A lone tryptophan stood among the residues of the binding site on this target, a DUF3572 domain-containing protein from Rhizobiaceae. It lay on a mostly helical surface that mixed nonpolar side chains with charged ones, and the binder set against it was a nanobody. All structures and binding outcomes described here were computed, not measured.

The target sequence: MQGEADALAIVILTWLGSQPDLMGRFLALTGIDVSALRQAAQEPGFGGGLTGFLMNHEPTLMSFCADNDVTVEFVQSCHRLLTGPTEGVWL

The starting nanobody: QVQLQESGGGLVQAGGSLRLSCTTSGFTSDNVLLSWFRQAPGEEREFVGAILLLFDITDYADSVKGRFTISRDNAKNTFYLQMNSLKTEDTAVYYCAAKGKSPTSGTKYKRYWGQGTQVTVSS

Predicted starting complex, target first:
Amino acid sequence: MQGEADALAIVILTWLGSQPDLMGRFLALTGIDVSALRQAAQEPGFGGGLTGFLMNHEPTLMSFCADNDVTVEFVQSCHRLLTGPTEGVWL
Amino acid sequence: QVQLQESGGGLVQAGGSLRLSCTTSGFTSDNVLLSWFRQAPGEEREFVGAILLLFDITDYADSVKGRFTISRDNAKNTFYLQMNSLKTEDTAVYYCAAKGKSPTSGTKYKRYWGQGTQVTVSS
Repeated sequence: MQGEADALAIVILTWLGSQPDLMGRFLALTGIDVSALRQAAQEPGFGGGLTGFLMNHEPTLMSFCADNDVTVEFVQSCHRLLTGPTEGVWL
Repeated sequence: QVQLQESGGGLVQAGGSLRLSCTTSGFTSDNVLLSWFRQAPGEEREFVGAILLLFDITDYADSVKGRFTISRDNAKNTFYLQMNSLKTEDTAVYYCAAKGKSPTSGTKYKRYWGQGTQVTVSS
């Protein structure tokens, strides 16, 4: 469901808020300044960027899932919904 | 410890407005995700919207975008769901929820639920 994928994206962002090294890496990879994060979060590809960030590094994905009681399969499903008909990573 | 207390539900005519409130306490940091969910009879609980306090970031389900707005009052540890242009399909029990760390949750981000408030939209 699209609504569940959108909800997961903001859960990931919540978790990154207490992970300063990972947050910094996400911002660097996406080119987002922390002061622009609120506006960037409104862009259509932002959620796909968050799920893609987790999925591109297995230890990060596993840590997120453990901390938030979320399965890897659920993250993968949400990523597919957030990236739409094109099978690319949105940033 | 973690406490969520919601209010503001009721009966309203289609096209009308209603504001729900949720007061929260018991979290160990400002890194808290505050959410609204709803559940109509015979349906699963559905995400409505959320606010991430640390960055003041909001997100909404497509079905409510443009009609519902989440806001907060930092001084009162309260967040709101302003519901405008209400439709009969918005009829549901509305739940506030919070996801965060508490003194007893360790490193886990636990989800906590309010008891729910009924919103009924009549035609």

Numbering runs sequentially along each chain and follows no antibody scheme. In the starting model, the nanobody's CDR1 loop met the target helix bearing Trp15, CDR2 reached across to the helix bearing Arg38, and CDR3 lay by Trp15 and the stretch from Ala66 to Asp69. Each step mutated the best nanobody so far, called the working design.

Step 1 put valine in place of Leu33 in CDR1 and leucine in place of Asp56 in CDR2. Leu33 had rested on the target's Ile10, Val11 and Thr14, while Asp56 held target Arg38 through a salt bridge and a backbone hydrogen bond. The variant was predicted to bind far worse and was dropped. It could not be placed reliably on the target, and either the shorter side chain or the lost charge could have been responsible.

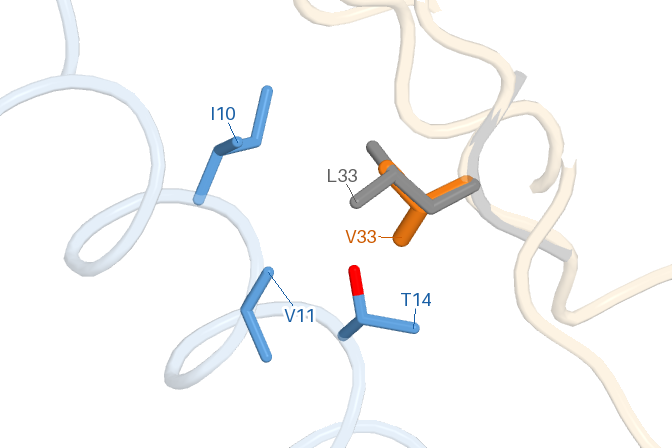
Valine (orange) in place of Leu33 (gray), overlaid on the earlier pose, with target Ile10, Val11 and Thr14 in blue. In every panel, a dashed line is a polar contact in that particular model; the description keeps to bonds found in a majority of the models.

Step 2 tried phenylalanine in place of Ile57, a CDR2 residue nestled against the target's Leu37, Arg38 and Ala41. This was a far poorer predicted binder. No dependable pose emerged, perhaps because the ring was too bulky for that space.

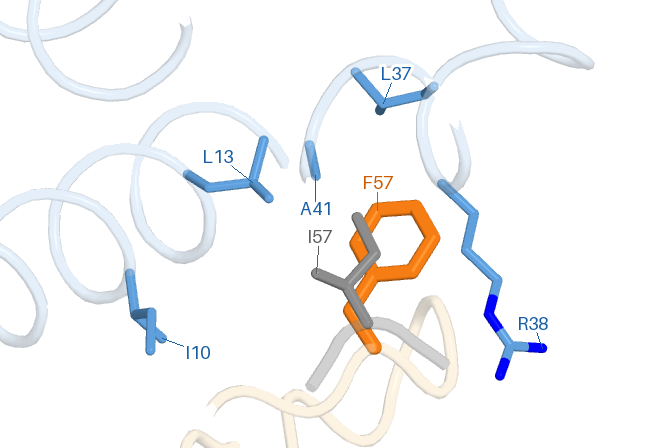
Phenylalanine in place of Ile57, near target Leu37, Arg38 and Ala41.

Step 3 put arginine in place of Ile57, against the same patch. It was predicted to weaken binding greatly, so isoleucine stayed. The pose was again uncertain. Together, the two results suggested that the patch suited a compact, nonpolar side chain.

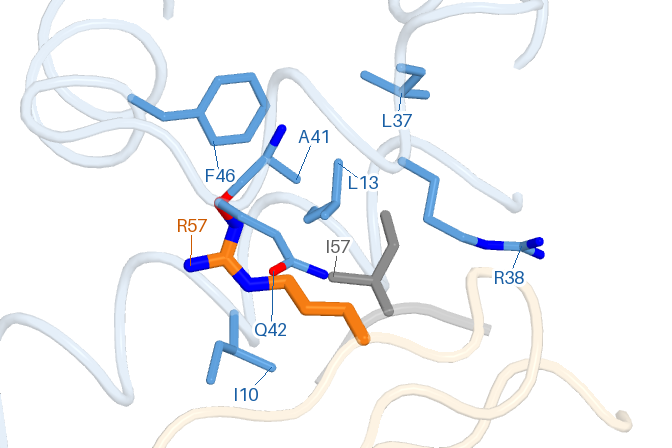
Arginine in place of Ile57, near target Leu37, Arg38, Ala41 and Gln42.

Step 4 introduced histidine in place of Leu52, which reached from CDR2 to the target's Ile10, Leu13 and Thr14. The mutation was predicted to be strongly deleterious and was discarded. The model found no convincing arrangement, and a polar ring was probably a poor match for this largely aliphatic surface.

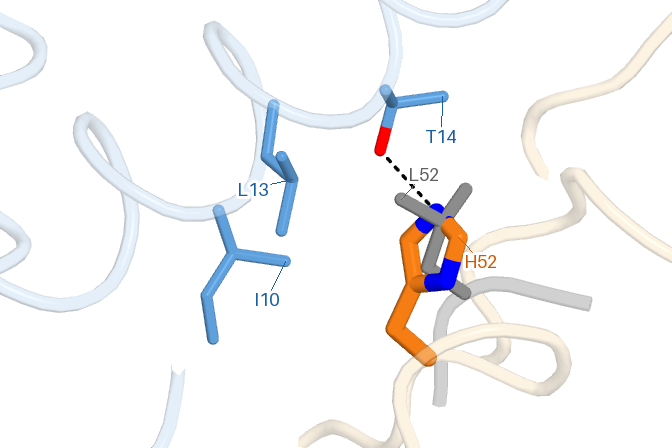
Histidine in place of Leu52, beside target Ile10, Leu13 and Thr14.

Step 5 tested glutamine in place of Phe55, whose ring in CDR2 covered the target's Gly17, Met23 and Leu37. The variant was predicted to bind much worse and was set aside. Its placement was unreliable, but a flexible amide presumably could not replace a broad hydrophobic face.

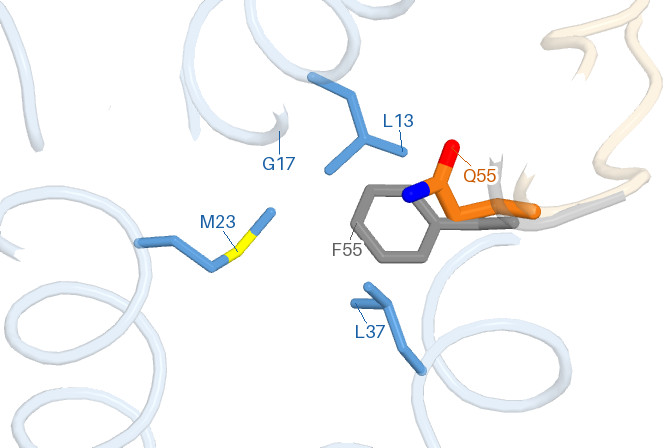
Glutamine in place of Phe55, with target Gly17, Met23 and Leu37.

Step 6 combined glutamine in place of Thr58 in CDR2 with histidine in place of Thr107 in CDR3. The backbone of Thr58 had hydrogen-bonded to target Gln42, and Thr107 only grazed target Asp67. The result was a poorer predicted binder, leaving the starting sequence as the working design. Without a trustworthy pose, the contacts offered no explanation.

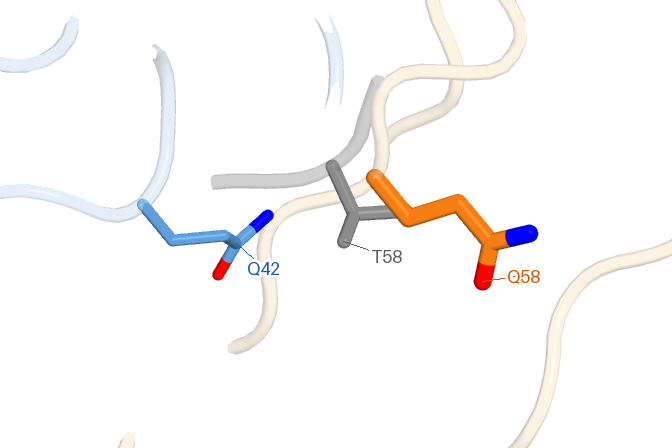
Glutamine in place of Thr58, next to target Gln42.

Step 7 put phenylalanine in place of Tyr109 in CDR3. The tyrosine had lain against the target's Thr14 and Trp15, hydrogen-bonded to Ser18 and paired its backbone with that of Asp67. The mutation was predicted to strengthen binding and entered the working design. Phenylalanine kept the packing and the backbone bond and now simply rested against Ser18, while binder Thr107 gained a hydrogen bond to target Asp67. The ring apparently mattered more than the hydroxyl, whose bond may not have repaid the cost of shedding water.

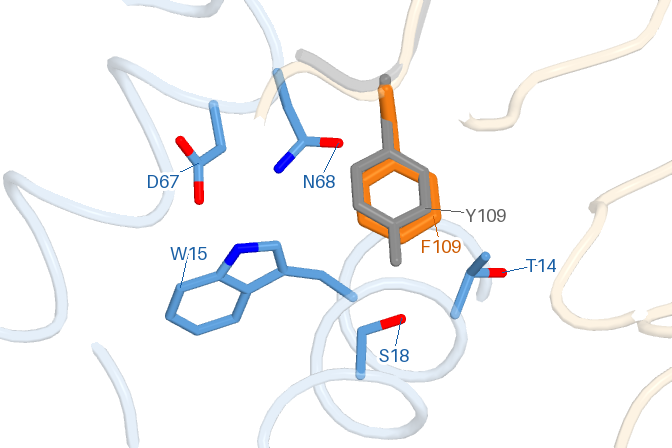
Phenylalanine in place of Tyr109, among target Thr14, Trp15, Ser18 and Asp67.

Step 8 made two CDR3 mutations, tyrosine in place of Lys99 and aspartate in place of Ser102. Lys99 had touched target Val11, and Ser102 had no lasting partner on the target. The pair gave a better predicted binder, and both were kept. Tyr99 lay against the target's Val11 and Asn68 and hydrogen-bonded to the latter, while Asp102 made no stable contact. Binder Leu33, Phe47 and Ala50 lost their respective contacts with target Val11, Ala7 and Ile10. A ring with a polar tip plausibly suited this mixed surface, though neither mutation was tested alone.

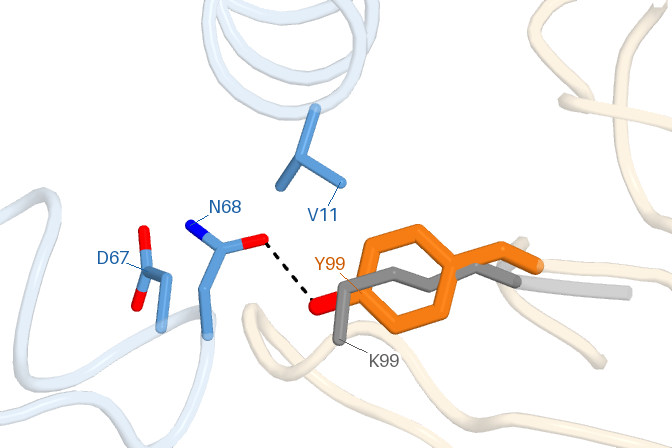
Tyrosine in place of Lys99, with target Val11, Asp67 and Asn68.

Step 9 paired glutamate in place of Leu33 with tyrosine in place of Leu54 in CDR2. These leucines had contacted the target's Ile10 and Gly17, respectively. The variant was predicted to bind far worse and was not kept. The nanobody adopted a different pose, with Glu33 hydrogen-bonded to target His79, and Tyr54 against target Asn56 and bonded to it through the backbone. A charge on the nonpolar helix face may have disfavored the original pose, although the larger ring could also have contributed.

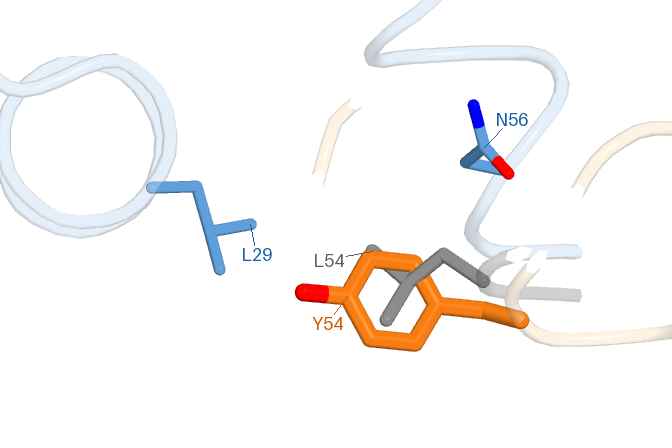
Tyrosine in place of Leu54, with the earlier binder overlaid on the new pose, near target Leu29 and Asn56.

Step 10 brought histidine in place of Asn31 in CDR1 and serine in place of Asp56. Asn31 had hydrogen-bonded to the backbone of target Thr14 and touched Gly17, and Asp56 still bridged to target Arg38. The combination was predicted to be deleterious and was dropped. His31 bonded to the Gly17 backbone instead and leaned on Gly17 and Ser18. Ser56 kept only the backbone bond to Arg38, and binder Phe109 lost contact with Thr14. Either the shifted bond or the missing salt bridge might explain the decline.

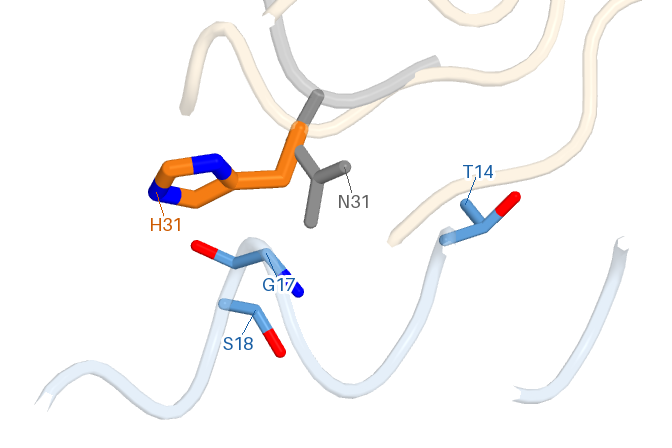
Histidine in place of Asn31, by target Thr14, Gly17 and Ser18.

Step 11 put lysine in place of Leu54, which sat against target Gly17, and leucine in place of Gly100, a CDR3 residue with no consistent target contact. This was a far better predicted binder and became the working design. Lys54 hydrogen-bonded to the Gly17 backbone, while Leu100 found no regular partner. Binder Asp56 now packed against target Arg38, and Phe109 drew away from target Thr14. Lysine may have suited an exposed carbonyl near the helix end, and leucine may have stiffened CDR3, but their effects could not be separated.

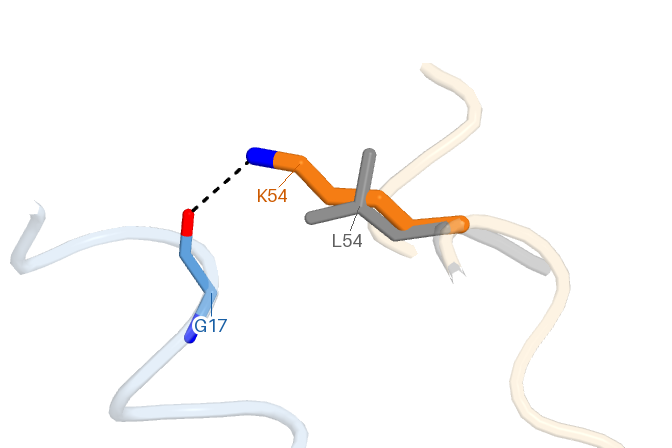
Lysine in place of Leu54, beside target Gly17.

Step 12 tried glycine in place of Asn31, which still met the target's Thr14 backbone and Gly17. It was predicted to weaken binding sharply, and asparagine stayed. Gly31 scarcely reached the helix, binder Lys54 lost its bond to Gly17, and Phe55 and Asp56 lost their packing on target Gly17 and Arg38, respectively. The asparagine therefore seemed to help seat CDR2 as well.

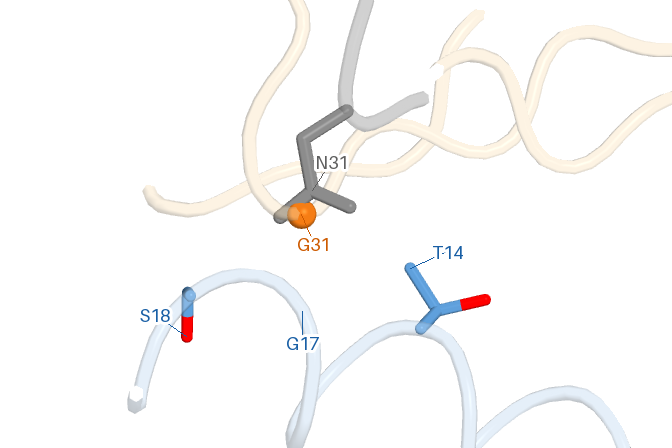
Glycine in place of Asn31, with target Thr14, Gly17 and Ser18.

Step 13 combined tyrosine in place of Phe55 with tryptophan in place of Phe109. Phe55 had covered the target's Gly17, Met23 and Leu37, and Phe109 its Trp15 and Ser18, with a backbone bond to Asp67. The variant was predicted to bind worse and was discarded. Both new residues kept those contacts, and Trp109 added packing on target Thr14 and Asp67. Binder Tyr99 also reached Thr14, but Thr107 lost its bond to Asp67. That loss, or a hydroxyl beside nonpolar residues, may have outweighed the added contact.

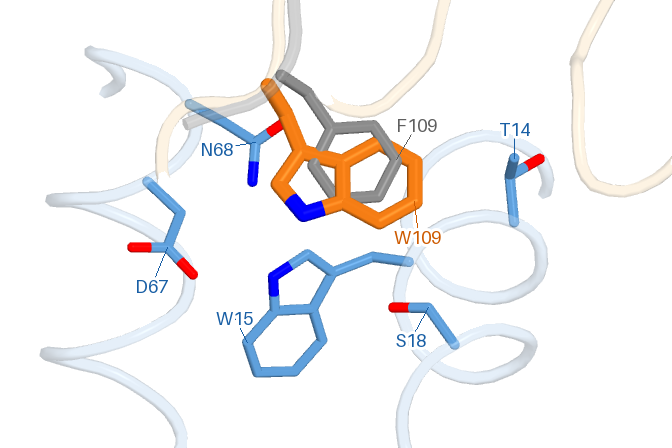
Tryptophan in place of Phe109, among target Thr14, Trp15, Ser18 and Asp67.

Step 14 tested tyrosine in place of Thr107, which hydrogen-bonded to target Asp67. The mutation was predicted to be roughly neutral, and threonine was retained. Tyr107 only brushed Asp67, suggesting that this bond counted for little and was an unlikely cause of the previous step's decline.

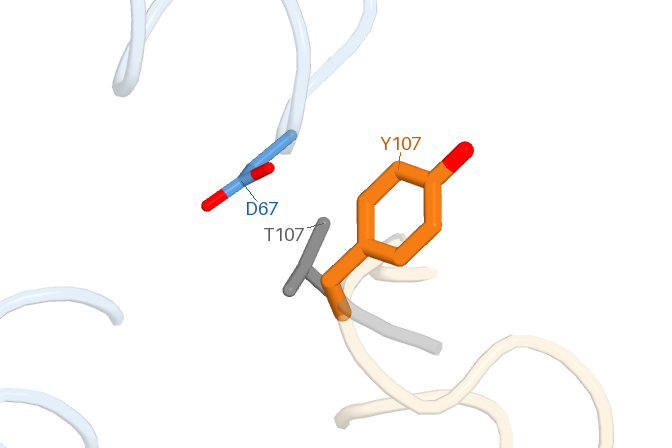
Tyrosine in place of Thr107, next to target Asp67.

Step 15 put phenylalanine in place of Tyr99 and arginine in place of Lys108, both in CDR3. Tyr99 had touched target Val11 and bonded to Asn68, while Lys108 bonded to the backbone of target Ala66 and formed a salt bridge with Asp69. This poorer predicted binder was dropped. Phe99 lay against Val11 and Asn68 without the hydrogen bond, and Arg108 hardly engaged the target. Either loss of polar contact could have mattered.

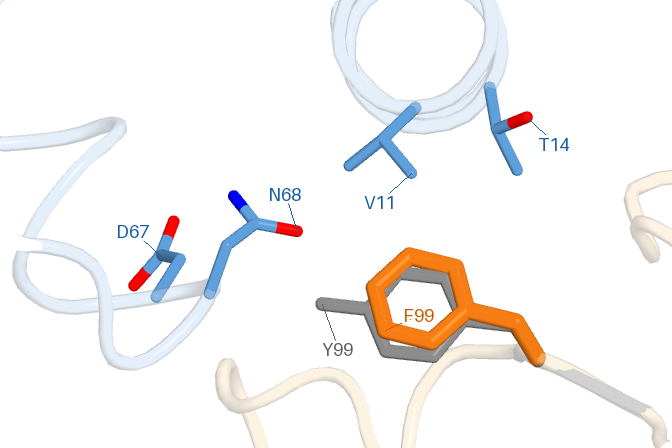
Phenylalanine in place of Tyr99, near target Val11, Thr14, Asp67 and Asn68.

Step 16 introduced aspartate in place of Asn31 and glycine in place of Asp56. Asn31 had engaged the target's Thr14 backbone and Gly17, and Asp56 rested on target Arg38. The pair was predicted to weaken binding and was not adopted. Asp31 touched only target Ser18, and Gly56 made little contact with Arg38. Aspartate cannot donate a hydrogen bond as an amide does, a plausible cause, though the glycine may have shared responsibility.

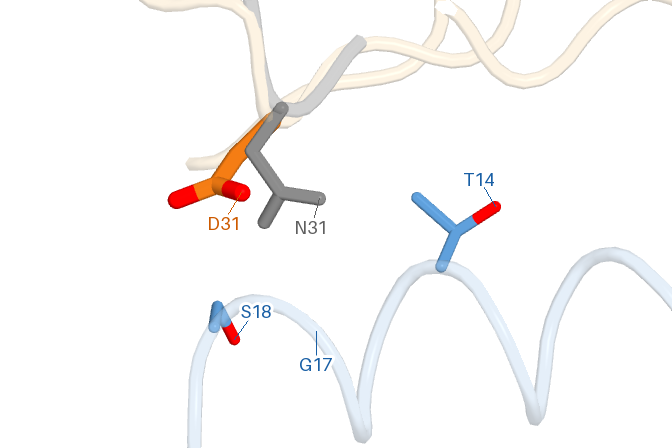
Aspartate in place of Asn31, by target Thr14, Gly17 and Ser18.

The best design overall came from step 11 and was predicted to bind far better than the start, with a confidently modelled interface. It carried Lys54, Tyr99, Leu100, Asp102 and Phe109 as its mutations.

Its sequence: QVQLQESGGGLVQAGGSLRLSCTTSGFTSDNVLLSWFRQAPGEEREFVGAILLKFDITDYADSVKGRFTISRDNAKNTFYLQMNSLKTEDTAVYYCAAYLKDPTSGTKFKRYWGQGTQVTVSS

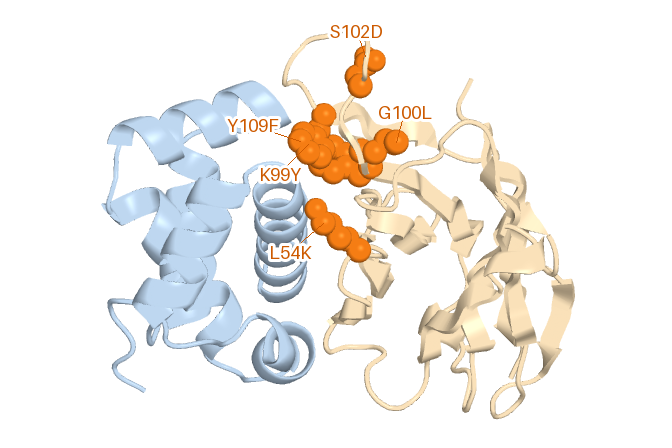
The whole final complex, with the target pale blue, the binder pale orange and the side chains that differ from the start as orange spheres.

Overall, the predictions favored a nonpolar core on the binder: aliphatic Leu33 and Leu52 against target Ile10 and Thr14, Phe55 over target Met23 and Leu37, and compact Ile57 beside target Ala41. Next to the target's Trp15, they preferred a plain phenyl ring at binder position 109. Around this core they favored hydrogen-bond donors, with Asn31 and Lys54 facing the target backbone at Thr14 and Gly17, Tyr99 facing its Asn68, and Lys108 its Ala66 and Asp69. They also favored keeping Asp56 beside target Arg38. The evidence for binder positions 33, 54, 56, 99 and 108 came only from paired mutations, so Lys54 is best kept with Leu100, and Tyr99 with Asp102. The predictions argued against polar or charged side chains in the core, extra bulk at position 57 and removal of the amide at position 31.